# Substitutions in a minibinder against a TerB family protein

Our target is a TerB family tellurite resistance protein from Myxococcia.

Target sequence: MLDQLDRRDRLRLVEFVCSFAWADLEVKPEERVFISRLISRLELDEEENLKVQQWLDRPPSLDGLDPISIPPAHRRIFLEEIEGLIESDGEVSEEERDSLEIFKQLLGD

Starting binder sequence: MEELVLEALRAEGFTEEEAEELFHDNRYFIELVEKLRRGSGVSRESAVEGLLRYLRRRYRRWKRRRRQ

Co-folded model of the target and the binder:
């Protein structure tokens, strides 16, 4: 599934996952591990990895976010990675499930 | 979106101070939801309903931990 994404969409996926991780204005250690593994699975290059490290230090800017730019065929992939992120600490809180349901509503059109 | 969220929180019984604190502490996520809402065409009311559920649970959990 991840191999269906081109480089631009792979970086956008990581940006999106990082944005979600920053929902409570911090990125938990377990979430950092998940994102590191996602970087590896996506085979991001050095320049792309440096961009992600910036997003782990500070929340990605939302000024350029455009969900229309996420093709419908890729939205399921994005939601699956968000679900993996919230499960990364081995327990899904009710507020994390509520946030996932919001994203499912918004991305599922 | 800010006014709708704050109004809805006050309607659920949060004080103005509680509603403002809850909005401020979750401002990034609320902005993210609004950006996604605009692109998907979801109504503001529908997005606020989901946000209220999230914010209420987050506030209760966070407040209980501070009581220790």
């Amino acid at each position: 599934m991840l191999d269906q994404l081109d480089r631009r969409d792979r970086l956008r996926l990581v940006e999106f996952v990082c944005s979600f991780a920053w929902a409570d204005l911090e990125v938990k250690p377990e979430e950092r591990v998940f994102i590191s593994r996602l970087i590896s699975r996506l085979e991001l290059d050095e320049e792309e990895n440096l961009k992600v490290q910036q997003w782990l230090d500070r929340p990605p800017s939302l000024d350029g976010l455009d969900p229309i730019s996420i093709p419908p065929a890729h939205r399921r992939i994005f939601l699956e990675e968000i679900e993996g992120l919230i499960e990364s600490d081995g327990e899904v809180s009710e507020e994390e499930r509520d946030s996932l349901e919001i994203f499912k509503q918004l991305l599922g059109d | 979106m800010e006014e709708l969220v704050l109004e809805a929180l006050r309607a659920e019984g949060f004080t103005e101070e509680e509603a403002e604190e809850l909005f401020h502490d979750n401002r990034y996520f609320i902005e993210l939801v609004e950006k996604l809402r605009r692109g998907s065409g979801v109504s503001r009311e529908s997005a606020v309903e989901g946000l209220l559920r999230y914010l209420r649970r987050r506030y209760r959990r966070w407040k209980r931990r501070r009581r220790q």

Every structure here, and every judgment that a change helps, hurts or preserves binding, is computed rather than measured.

## V42I

The model suggests that V42I leaves affinity for the target about where it was. V42 sits in a binder loop and rests against the target's Q105 and L106. Isoleucine, one carbon larger, keeps L106 but loses Q105, so the extra bulk finds nothing new to hold. The starting design remains our parent, the best design so far, from which each variant is made.

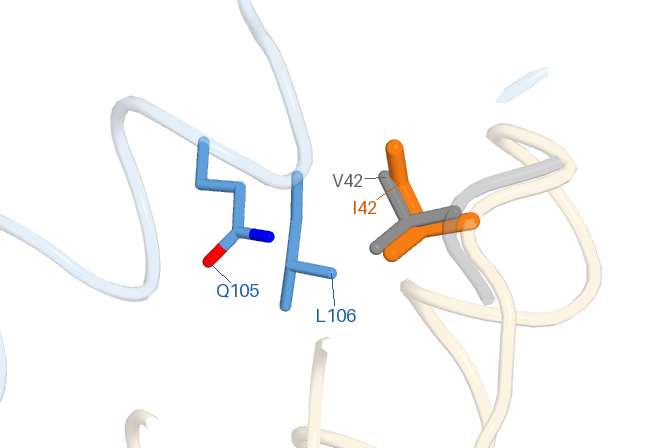
V42I beside the target's Q105 and L106, with the old side chain in gray, the new one in orange and target residues in blue. Dashes in these pictures mark polar contacts in a single prediction; the text follows the consensus of the predictions, so the two can differ.

## R27L+E31T

Under R27L+E31T, the interface is predicted to become neither stronger nor weaker. Both positions lie on the binder's second helix. R27 only grazes the target's L25, and leucine makes no lasting contact. E31 leans on the target's L62, close to the negatively charged D63. Threonine keeps the L62 contact and removes a like charge, yet the pair brings no net benefit, and we keep the parent.

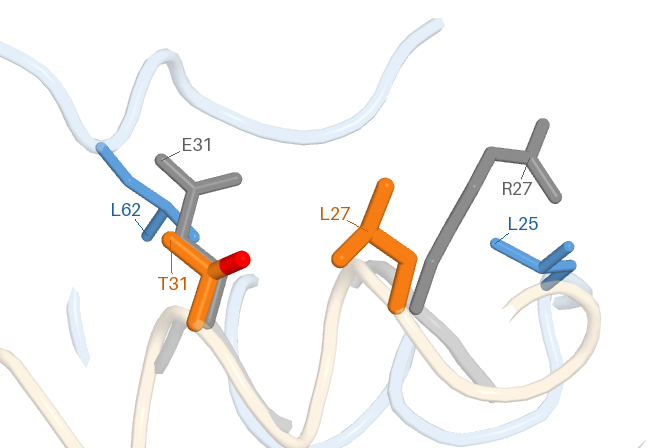
R27L+E31T, shown with the target's L25 and L62.

## Y28S

Y28S leaves us with a weaker binder in the prediction. On the second helix, Y28 nestles among the target's S19, W22, P59 and L62, and it hydrogen bonds to S19 and to the backbone of P60. With serine, the binder cannot be placed reliably on the target. Serine has a hydroxyl too, but presumably it cannot stand in for tyrosine's reach and broad aromatic surface. Y28 stays.

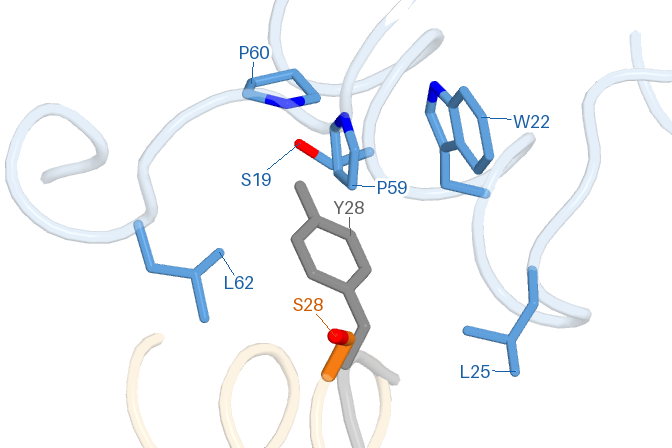
Y28S among the target's S19, W22, L25, P59, P60 and L62.

## S46A+R53K

All told, the S46A+R53K variant is expected to bind much as the parent does. We are now on the binder's third helix. Alanine gives up the hydrogen bond from S46 to the target's Q105. Lysine at 53 lies against the target's D98, as arginine does, and adds a salt bridge to it. The loss and gain may cancel, or both may be minor. Neither substitution is carried forward.

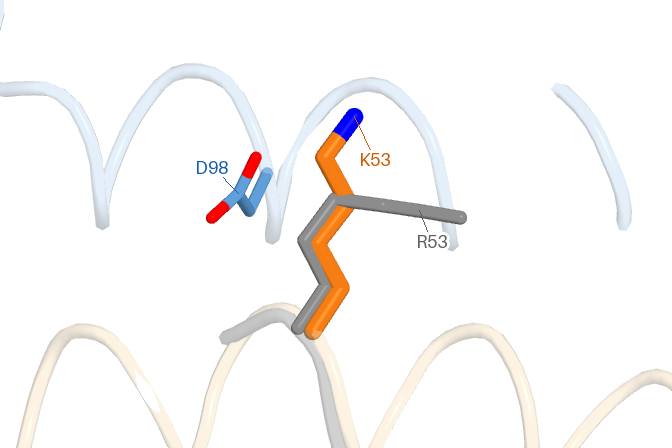
R53K next to the target's D98.

## L36P+R61Y

Predicted binding after L36P+R61Y is sharply reduced. In the parent, L36 on the second helix meets a hydrophobic patch formed by the target's F16, P67, F103 and L106, while R61 on the third helix forms a salt bridge with the target's E95. The variant yields no trustworthy bound arrangement. Proline is the natural suspect, since it lacks the backbone amide hydrogen that a helix relies on. But tyrosine also removes the charge at 61, so we cannot divide the blame. We discard both.

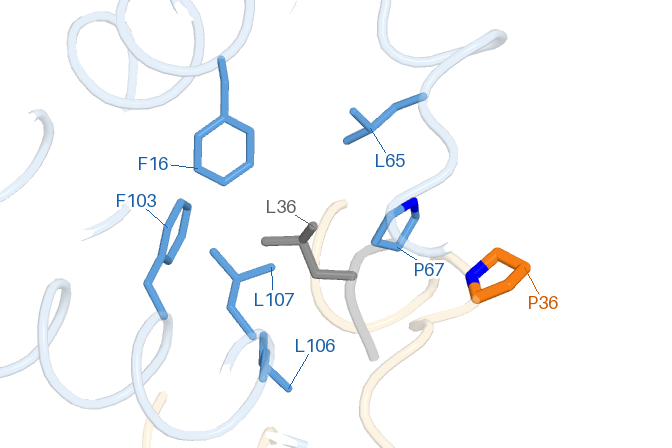
L36P, with the variant laid onto the parent's pose, near the target's F16, L65, P67, F103, L106 and L107.

## R37F

R37F makes computed binding essentially no different. R37, on the second helix, lies against the target's L106. You might expect an aromatic ring to suit a leucine neighbor, but phenylalanine hardly reaches it, and the binder's S46 also loses its hydrogen bond to the target's Q105. Added hydrophobicity seems to offer little without a close fit. The parent stands.

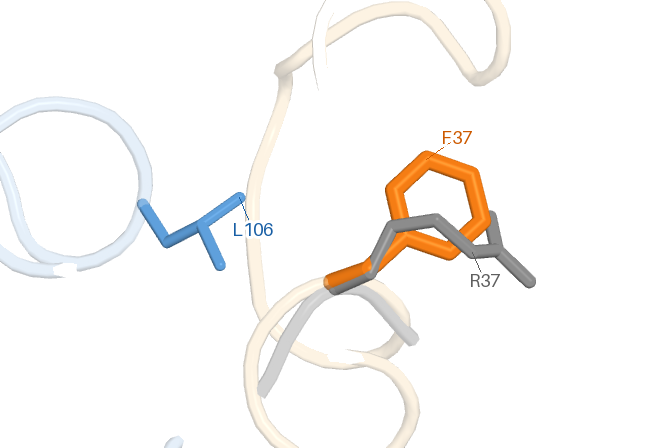
R37F alongside the target's L106.

## L32V

The model suggests that L32V leaves affinity roughly unchanged. From the second helix, L32 touches the target's S19, L62 and F103. The shorter valine keeps L62 and F103 and trades S19 for L65. Nearby, the binder's K35 shifts its packing from the target's L62 to L65. This site apparently accommodates either aliphatic side chain, and we stay with leucine.

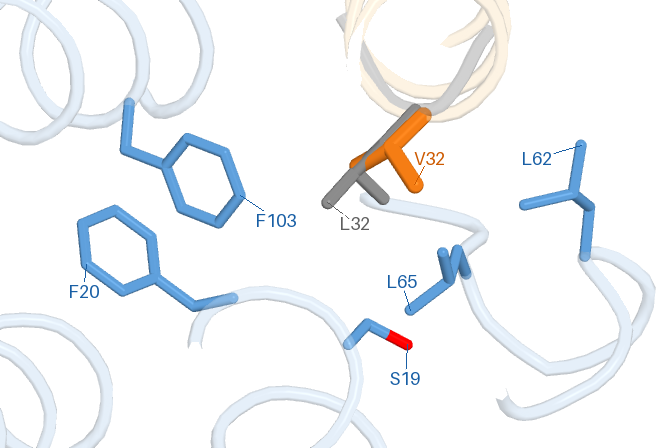
L32V with the target's S19, F20, L62, L65 and F103.

## K35Q

Under K35Q, the modelled interface is about as strong as before. K35, also on the second helix, rests on the target's L62 and hydrogen bonds to its backbone. Glutamine retains the packing and loses the bond, which suggests that this bond contributes little in the present parent. We keep lysine.

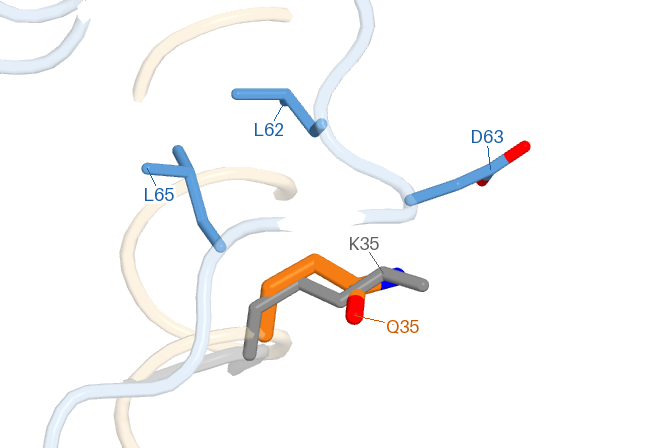
K35Q near the target's L62, D63 and L65.

## E31M

E31M leaves the design an equally good binder, by prediction. Methionine preserves the contact with the target's L62 and takes away the negative charge near its D63, while the binder's K35 picks up a contact with the target's L65. As with threonine earlier, a neutral residue at 31 brings no gain, so the repulsion is probably mild. The parent is unchanged.

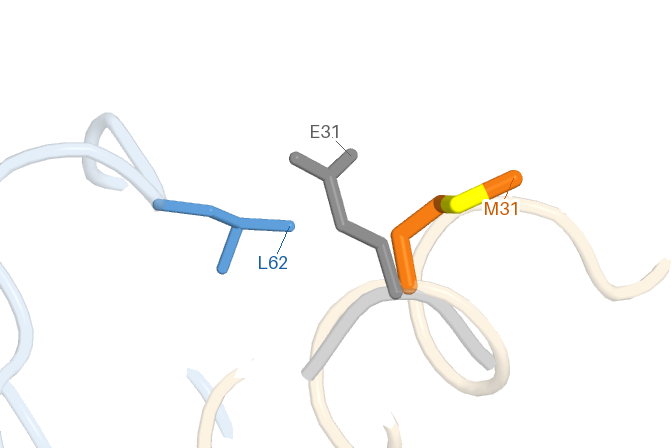
E31M against the target's L62.

## L36V+Y54R

All told, the L36V+Y54R variant is predicted to bind the target far more strongly. At binder position 36, valine keeps the target's F103 and L106, lets go of F16 and P67, and reaches I68 and L107. Its neighbors adjust as well. The binder's V33 moves from the target's L106 to F103, and the binder's K35 gains hydrogen bonds to the backbone of G64 and D66 in a target loop. A smaller side chain at 36 may let that loop settle against the helix.

On the third helix, Y54 lies across the target's E95, D98 and S99, a polar and acidic surface. Arginine keeps the D98 contact, hydrogen bonds to S99 and forms a salt bridge with the target's D24, so its positive charge looks well matched. Either substitution could account for much of the gain, and they arrive together. This variant becomes the parent.

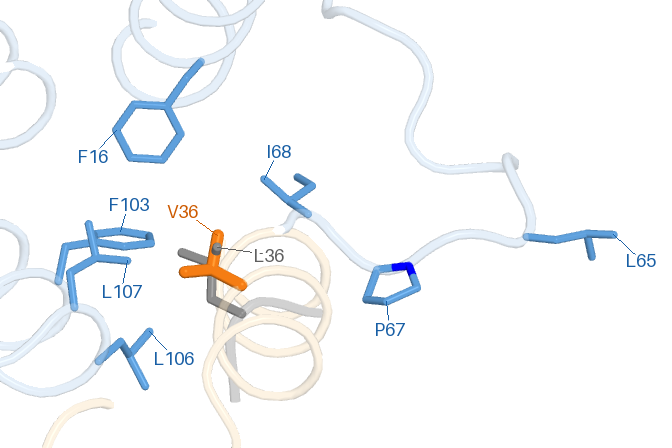
L36V amid the target's F16, L65, P67, I68, F103, L106 and L107.

## V36I

After V36I, computed binding falls steeply relative to the new parent. Isoleucine still touches the target's F103, L106 and L107, but it loses I68 and returns to F16 and P67, much like the original leucine. On the binder, K35 loses its bond to the target's G64, V33 comes off the target's F103, and E31 comes off the target's L62.

Notice that the binder's R54 is still present, so position 36 matters in its own right. One extra carbon seems enough to upset the fit against the target loop. We keep valine.

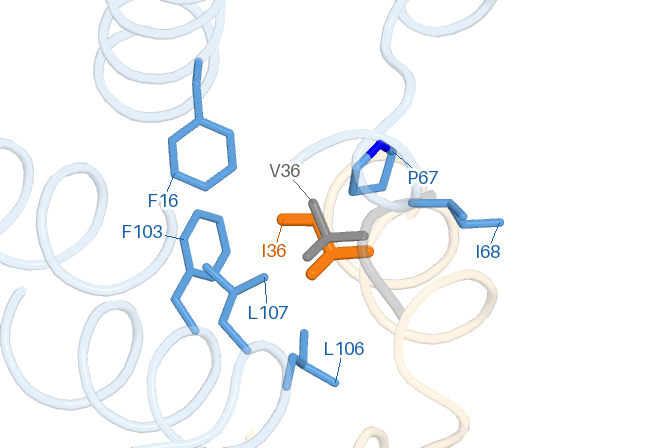
V36I with the target's F16, P67, I68, F103, L106 and L107.

## G39P

G39P makes predicted binding weaker. G39, on the second helix, only brushes the target's P67, I68, S69 and R75. Proline makes a firmer contact with P67, and the binder's S40 and V42 gain packing against the target's L106 and Q105, respectively. However, the binder's K35 loses its hydrogen bonds with the target backbone at G64, D66 and I68. Proline's rigid ring may distort the helix or crowd the loop, at a cost the new contacts do not repay. Glycine stays.

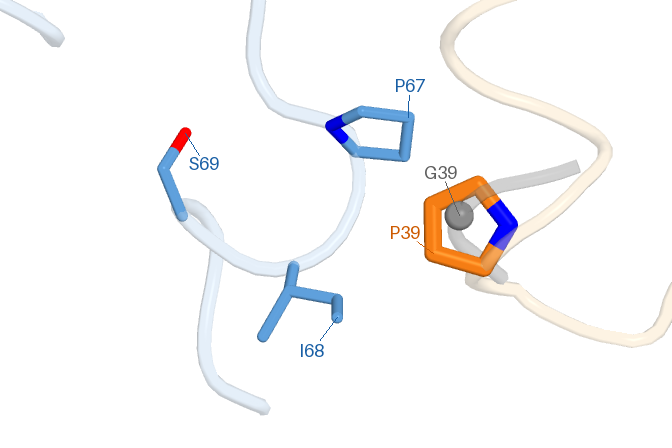
G39P beside the target's P67, I68 and S69.

## Y28W

The model suggests that Y28W leaves affinity far lower than before. Tryptophan keeps tyrosine's packing partners and also presses on the target's L25 and P60. But the hydrogen bond to the P60 backbone disappears, and the bond to the target's S19 now goes to its backbone. Farther along the helix, the binder's K35 loses its hold on the target's L62, G64 and D66.

So touching more residues does not guarantee a better interface. With both serine and tryptophan doing worse, this site seems to need tyrosine's particular size and hydroxyl placement, and we retain it.

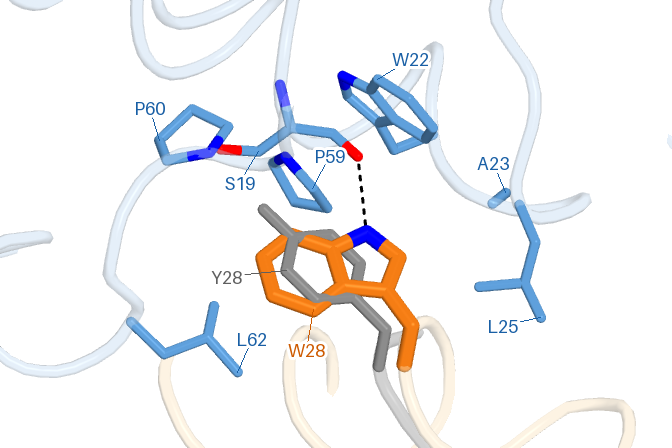
Y28W among the target's S19, W22, A23, L25, P59, P60 and L62.

## R57H

Under R57H, the interface is expected to become stronger. On the third helix, R57 lies against the target's E94 and E95 and forms a salt bridge with D98. Histidine keeps that packing and makes a hydrogen bond to D98 in place of the salt bridge, while the binder's R54 gains contact with the target's E95.

Why would giving up a salt bridge help? Perhaps the compact, mostly neutral histidine eases crowding or repulsion around R54, one helical turn away. R57H joins the parent.

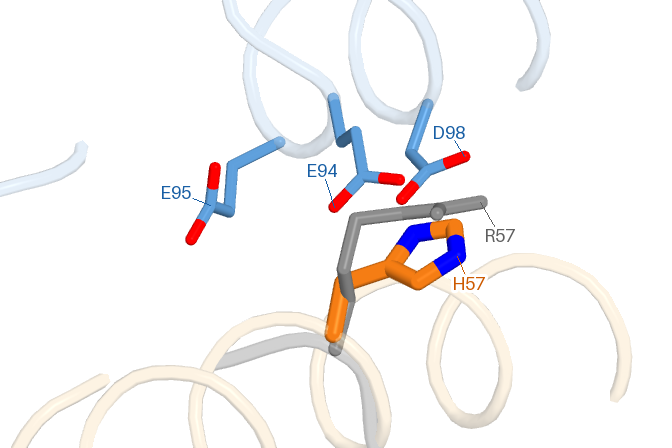
R57H facing the target's E94, E95 and D98.

## K35L

K35L leaves a weaker binder, according to the model. In this parent, K35 touches the target's L62 and I68, hydrogen bonds to the backbone of G64 and D66, and shares a backbone-to-backbone bond with I68. Leucine offers only packing, against the target's P67 and I68. The binder's R38 also loses its bond to the backbone of the target's L65.

Recall that glutamine is tolerated here in the starting design, where this network has not formed. Now lysine's amino group appears to help secure the loop, something a hydrocarbon side chain cannot do by hydrogen bonding. K35 stays.

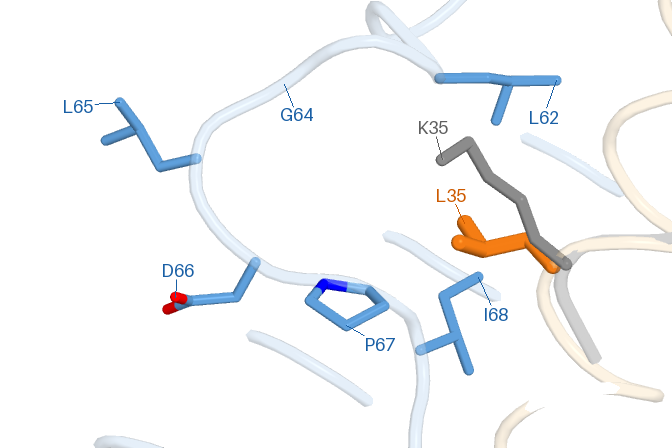
K35L along the target's L62, G64, L65, D66, P67 and I68.

## R58T

All told, the R58T variant binds more strongly in the prediction. R58, on the third helix, forms a salt bridge with the target's D24 and touches E95. Threonine drops the bridge and only skims E95, while the binder's R54 gains a hydrogen bond to that glutamate's backbone. Threonine's own contacts do not explain the improvement. One reading is that removing another nearby arginine lets R54 sit more favorably. We carry R58T forward.

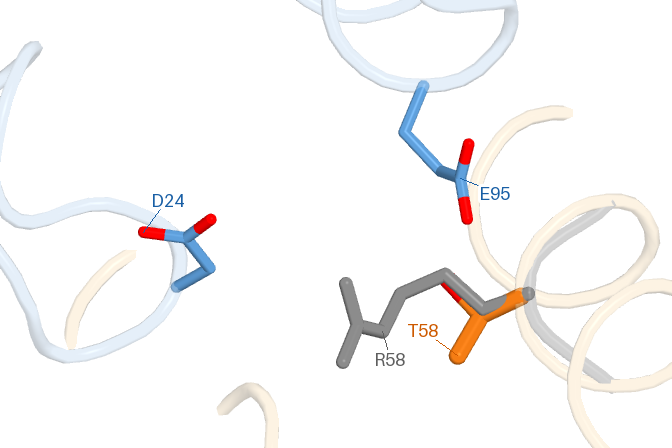
R58T with the target's D24 and E95.

## L36V+Y54R+R57H+R58T

The best design overall carries L36V+Y54R+R57H+R58T. It is predicted to bind far better than the starting design, and its interface is modelled with confidence.

Final binder sequence: MEELVLEALRAEGFTEEEAEELFHDNRYFIELVEKVRRGSGVSRESAVEGLLRRLRHTYRRWKRRRRQ

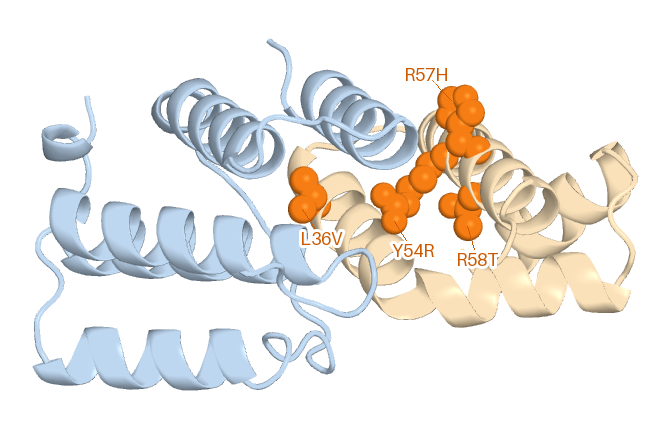
The whole final complex, with the target in pale blue, the binder in pale orange and the side chains of L36V+Y54R+R57H+R58T as orange spheres.

So what does this target want from a binder? Along the binder's second helix, the predictions favor a closely fitted, largely hydrophobic face. Tyrosine at 28 supplies both packing and hydrogen bonds around the target's S19, W22 and P60. The binder's F29, L32, V33 and V36 gather around the target's F103, although F29 and V33 are never varied here. Position 36 favors the small valine, and alongside it, lysine at 35 bonds to the target loop's backbone, with glycine at 39 apparently leaving room.

On the third helix, facing the target's acidic E94, E95 and D98, the predictions favor selective placement of charge: arginine at 54, histidine at 57 and the small, neutral threonine at 58, with the binder's R61 retaining its salt bridge. More arginine is not automatically better on an acidic surface.

The substitutions tried at binder positions 27, 31, 32, 37, 42, 46 and 53 make little difference in the starting design. What the predictions advise against is proline in the second helix, serine or tryptophan at 28, the extra bulk of isoleucine at 36, and trading lysine's hydrogen bonds at 35 for hydrophobic contact alone.